The target is a putative gamma-glutamylcyclotransferase from a Verrucomicrobiae bacterium.

Target sequence: MTLFAYGTLLVPEIWRAVTGHECPSESASLPGYAIYRVRNADFPGIIPGDSDDFVPGRIFSELNAEVLARLDAYEDKFYDRIKVTLLSTTGDPLQSQAYVVSTDYTSALTSEPWTLEWFQREAMSDYMARHGFR

Starting minibinder sequence: DENLAEELREKYGEEGEQTLLSAVAVALALARKKGPKAYERFLEKIKREIERAKKRGLKNYAEILERIYELLKKLGSNPSKIEKFVREAEQ

All structures and effects on binding described here are computed predictions, not laboratory measurements.

The first variant, T19V+S22A, changes the binder's helix 2, where T19 rests on target P56, and S22 hydrogen-bonds to target S29 and touches F54 and P56. It ranks better than the start and becomes the best design so far. Both new residues keep these neighbors, with A22 bonding to S29 through its backbone. Removing hydroxyls probably suits this largely nonpolar patch, though neither mutation can be credited alone.

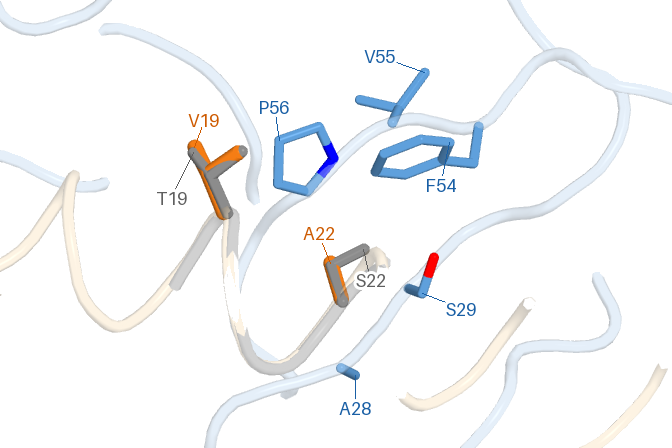
T19V+S22A near target S29, F54 and P56, with old side chains gray, new ones orange and target residues blue. Each close-up shows one of several predicted models, with close polar atoms joined by dashes; the text counts only contacts that most of the models share.

A25M lengthens a helix 2 residue that touches only target T89. The variant scores below the best design so far and is dropped. Methionine reaches target S27 to S29 and L87 to T89, but binder L21 loses T89 and binder V86 loses T90, which may offset the gain.

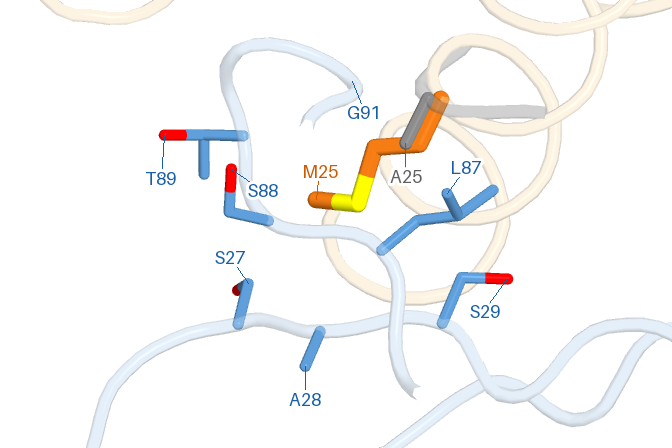
A25M beside target S27 to S29 and L87 to T89.

Q18L+A25M+V86I combines that methionine with changes to Q18, which lies against target R58, and V86, which meets target T90 from helix 5. This variant is expected to be a stronger binder, and all three mutations are carried forward. L18 spreads across target P56, G57 and R58, I86 meets T89, and M25 reaches the same residues as before. Since A25M hurt on its own, the gain presumably depends on one or both companions, perhaps through better nonpolar coverage.

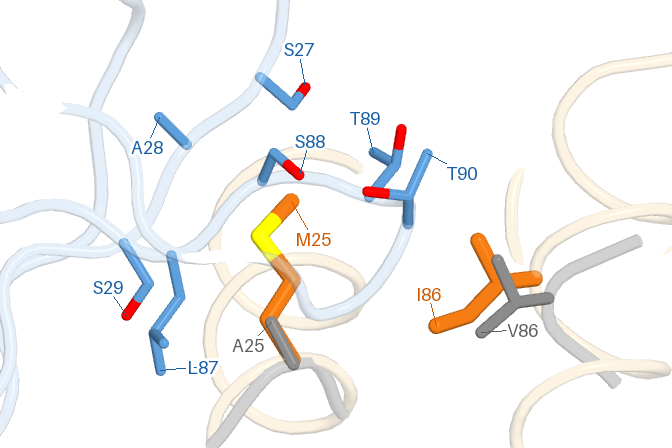
A25M+V86I near target S27 to S29 and L87 to T90.

A22M enlarges the alanine nestled against target S29, F54 and P56. It ranks far worse and is discarded. The binder adopts a different pose, with M22 against target L10, P56 and G57, suggesting that the original site has no room for it.

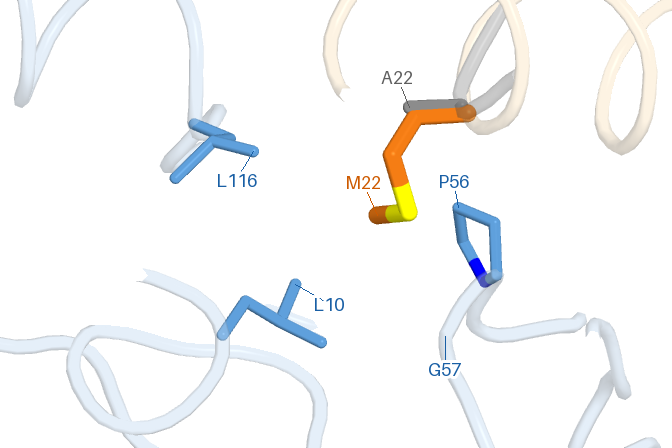
A22M near target L10, P56 and G57, with the old binder laid onto the new pose.

A22L+M25V+R41Y alters the same alanine, the methionine spanning the target's S29 and L87 strands, and a helix 3 arginine that grazes target D52. The result scores far below the best design so far. No reliable pose emerges, so there are no contacts to interpret, although crowding at position 22 is a plausible cause.

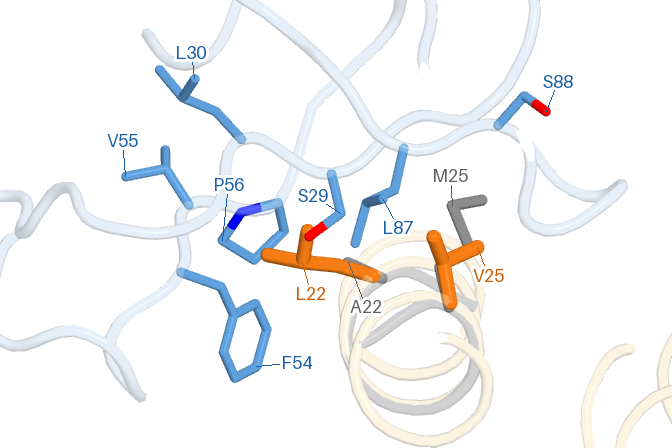
A22L+M25V near target S29, F54, P56 and L87, with the variant laid onto the earlier design's pose.

V26Y replaces a helix 2 valine that leans on target F54. It is expected to be a weaker binder, so valine stays. Tyrosine touches target P31, D52, F54 and L87 and hydrogen-bonds to the S51 backbone. These added contacts do not explain the decline, though fitting a large ring beside the acidic loop may carry a cost.

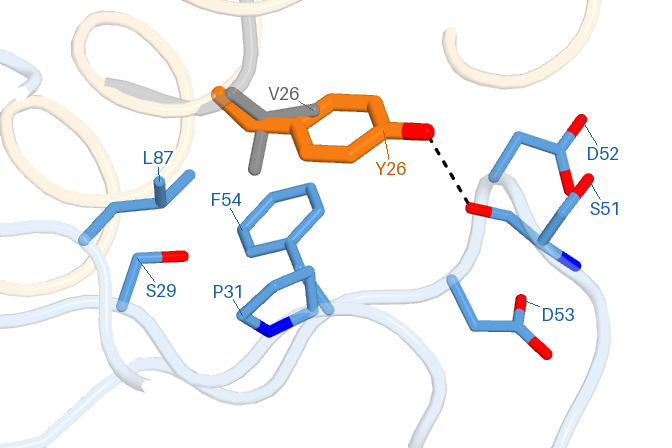
Y26 of the V26Y variant among target P31, S51, D52, F54 and L87.

R56F removes a helix 3 arginine that lies against target E112 and forms a salt bridge with it. The variant ranks better and becomes the best design so far. F56 covers target S111, E112 and P113, and binder R52 also settles against P113. A ring lying on this proline-containing loop is probably worth more than an exposed charge pair, for which water competes.

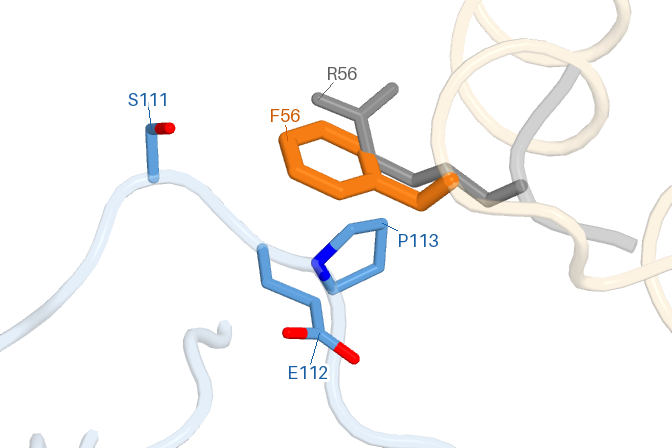
R56F beside target S111, E112 and P113.

A22L+M25R revisits the alanine beside target F54 and P56 and the methionine beside L87. It scores far below the best design so far and is set aside. L22 keeps alanine's neighbors, but R25 leaves the strands to hydrogen-bond with the backbone of target T89 and T90, and binder L18 loses G57 and R58. Bulk at 22, charge at 25, or both may unseat the helix.

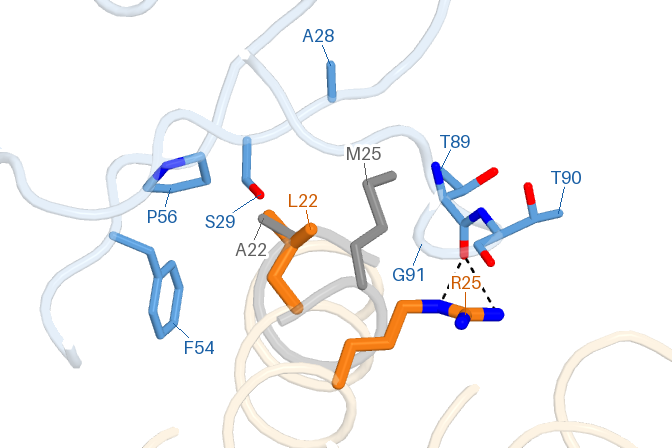
A22L+M25R near target S29, F54, P56, T89 and T90.

R52Q shortens a helix 3 residue that hydrogen-bonds to the target's S111 backbone and touches P113. The ranking is essentially unchanged, and R52 is retained. Glutamine only brushes S111, so the arginine's contacts appear dispensable.

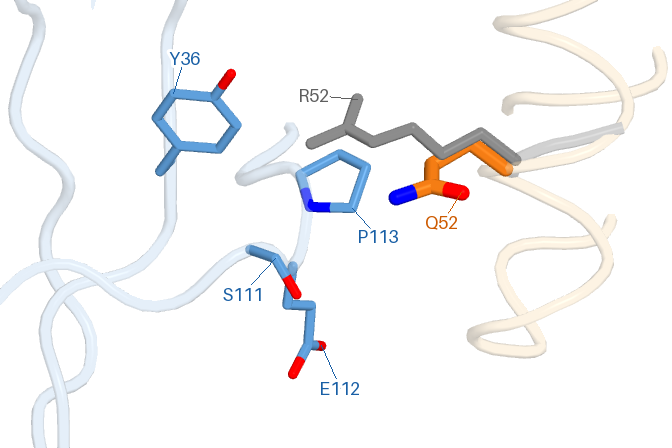
R52Q near target S111, E112 and P113.

Y12F+E49N changes a helix 1 tyrosine that skims target E117 and a helix 3 glutamate that skims P113. It scores level with the best design so far and is not adopted. F12 remains marginal and N49 has no lasting contact, as might be expected at the rim of an interface.

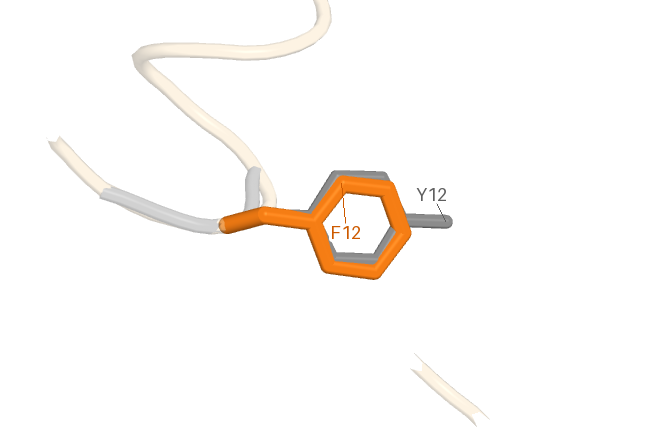
Y12F, with no target residue close enough to be drawn.

In E14Q+E90D, the old E14 on helix 2 hardly reaches target L116, while E90 on helix 5 touches and hydrogen-bonds to T89. Predicted binding is about the same, and neither mutation is kept. Q14 meets L116 and bonds to the target's L10 backbone, whereas the shorter D90 loses T89. The effects may cancel, or both may be small.

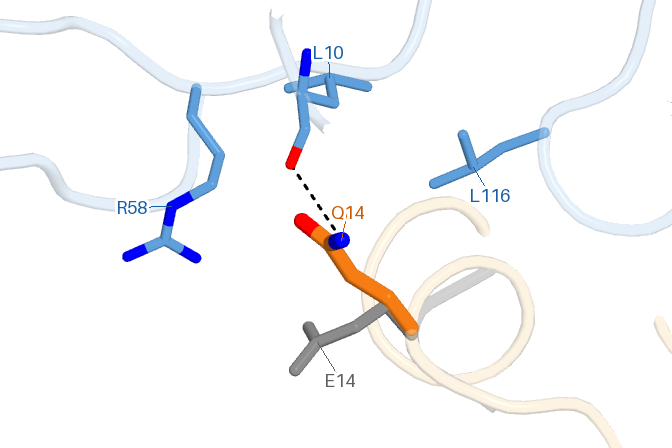
E14Q near target L10, R58 and L116.

M25L+R41S+E90F alters the strand-spanning methionine, the arginine at the edge of target D52 and the glutamate bonded to T89. It ranks about equally, leaving the best design so far in place. L25 holds target S29 and L87 to T89, S41 stays marginal, and F90 makes no consistent contact. Leucine seems an adequate substitute at 25, and the bond from E90 again looks optional.

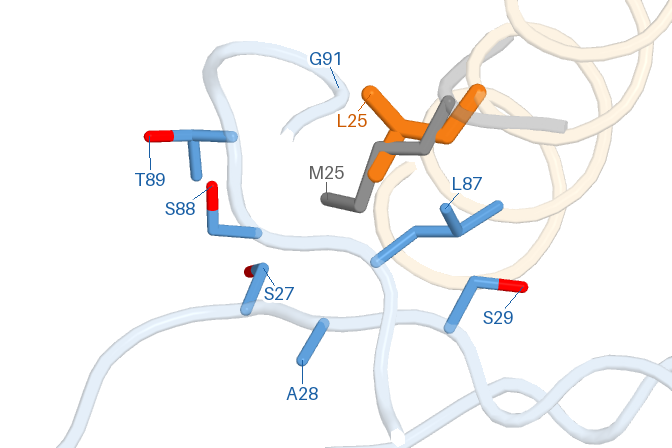
M25L beside target S27 to S29 and L87 to T89.

L18W+F42H changes the leucine over target P56 to R58 and a helix 3 phenylalanine against F54. The variant scores about the same and is not taken up. W18 keeps R58 but trades P56 and G57 for target L10 and L116, while H42 still meets F54. Position 18 apparently has room for a large side chain.

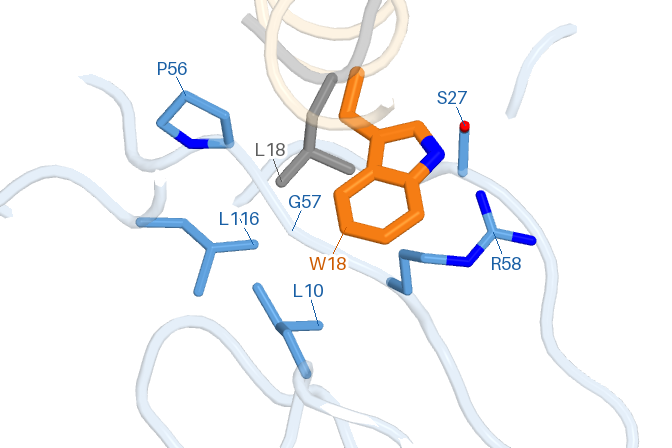
L18W among target L10, P56, G57, R58 and L116.

E15Q+N60R affects E15 on helix 2, which lies along target T115 to E117 and hydrogen-bonds to the L116 and E117 backbone, and N60 on helix 4, which bonds to E117. No real change in binding is predicted, so both original residues stay. Q15 keeps only the L116 bond, and R60 forms a salt bridge with E117 but sits near target R121, whose repulsion may cancel the benefit.

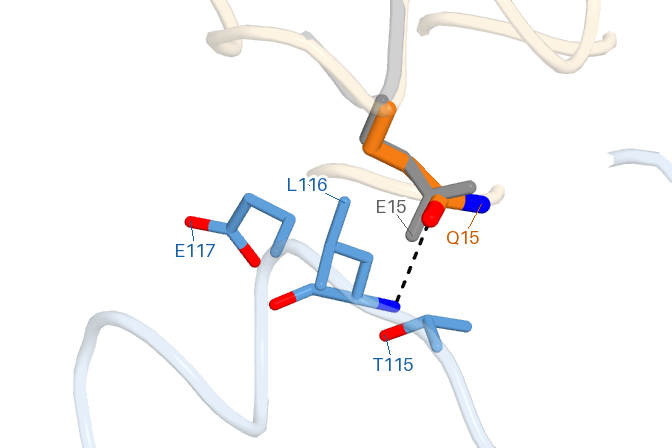
E15Q beside target T115, L116 and E117.

E49Q+Y61S changes the glutamate just reaching target P113 and a helix 4 tyrosine resting on T115. It ranks alongside the best design so far without replacing it. Q49 has no stable contact, while S61 hydrogen-bonds to target E117 and binder E15 loses some packing. New polar contacts may simply compensate for the lost ones.

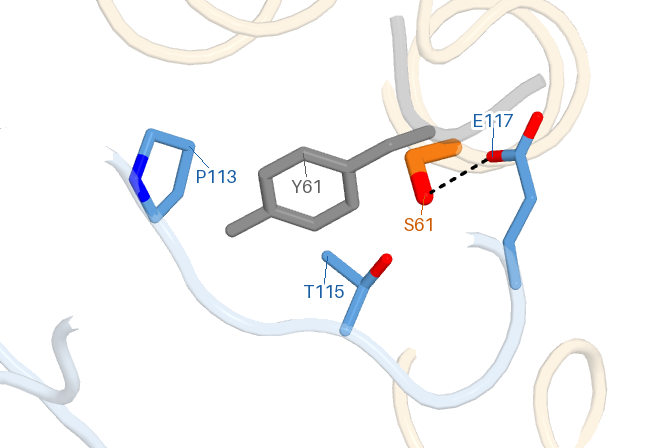
Y61S near target P113, T115 and E117.

A22I+I86E replaces the alanine against target S29, F54 and P56 and the isoleucine against T89. It is expected to be a far weaker binder and is dropped. I22 loses P56 and the backbone bond to S29, and E86 makes no lasting contact. Either mutation could contribute, but every variant that enlarges A22 has fared much worse.

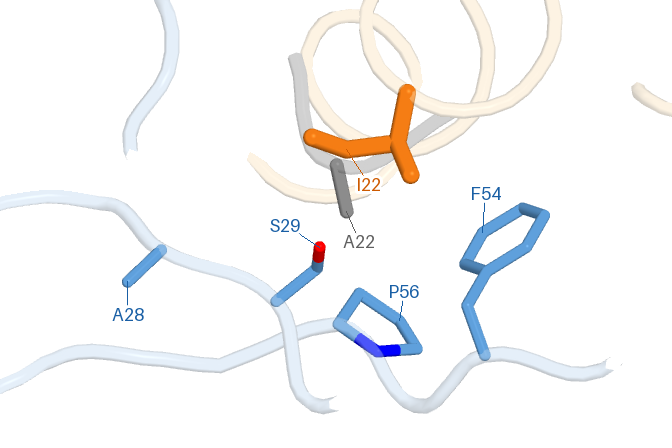
A22I near target S29, F54 and P56.

The best design overall is the one reached with R56F, carrying Q18L+T19V+S22A+A25M+R56F+V86I. It ranks far better than the start, and its interface is predicted with confidence.

Final sequence: DENLAEELREKYGEEGELVLLAAVMVALALARKKGPKAYERFLEKIKREIERAKKFGLKNYAEILERIYELLKKLGSNPSKIEKFIREAEQ

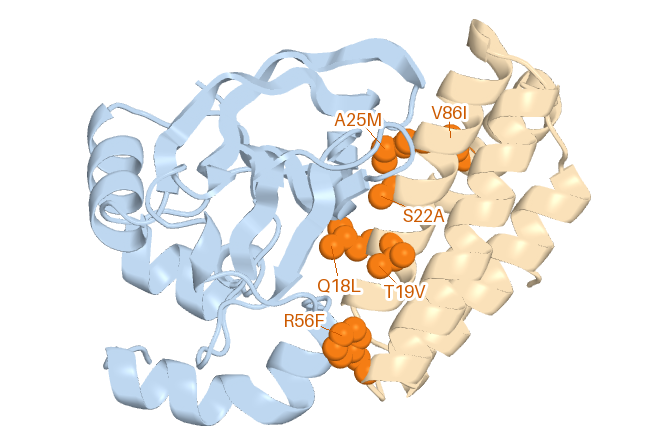
The final complex, with the target pale blue, the binder pale orange and side chains that differ from the start as orange spheres.

The predictions favor a binder whose helix 2 lays mostly nonpolar side chains across the target's strands at S29, F54, P56 and L87. Binder position 22 should stay small, with alanine flanked by leucine at 18 and valine at 19 and 26. Methionine at 25 works in the company of L18 and I86, and leucine appears tolerable there too. Phenylalanine at 56 is favored over arginine for covering target S111 to P113.

Around this core, binder E15 and N60 hydrogen-bond to the target's L116 and E117 region, and K45 pairs with target D50 and D53, but the polar substitutions tried at the rim bring no predicted gain. The main things to avoid are bulk at 22 and tyrosine at 26. Charge at 25 or 86 is also suspect, although it was tried only alongside a larger residue at 22.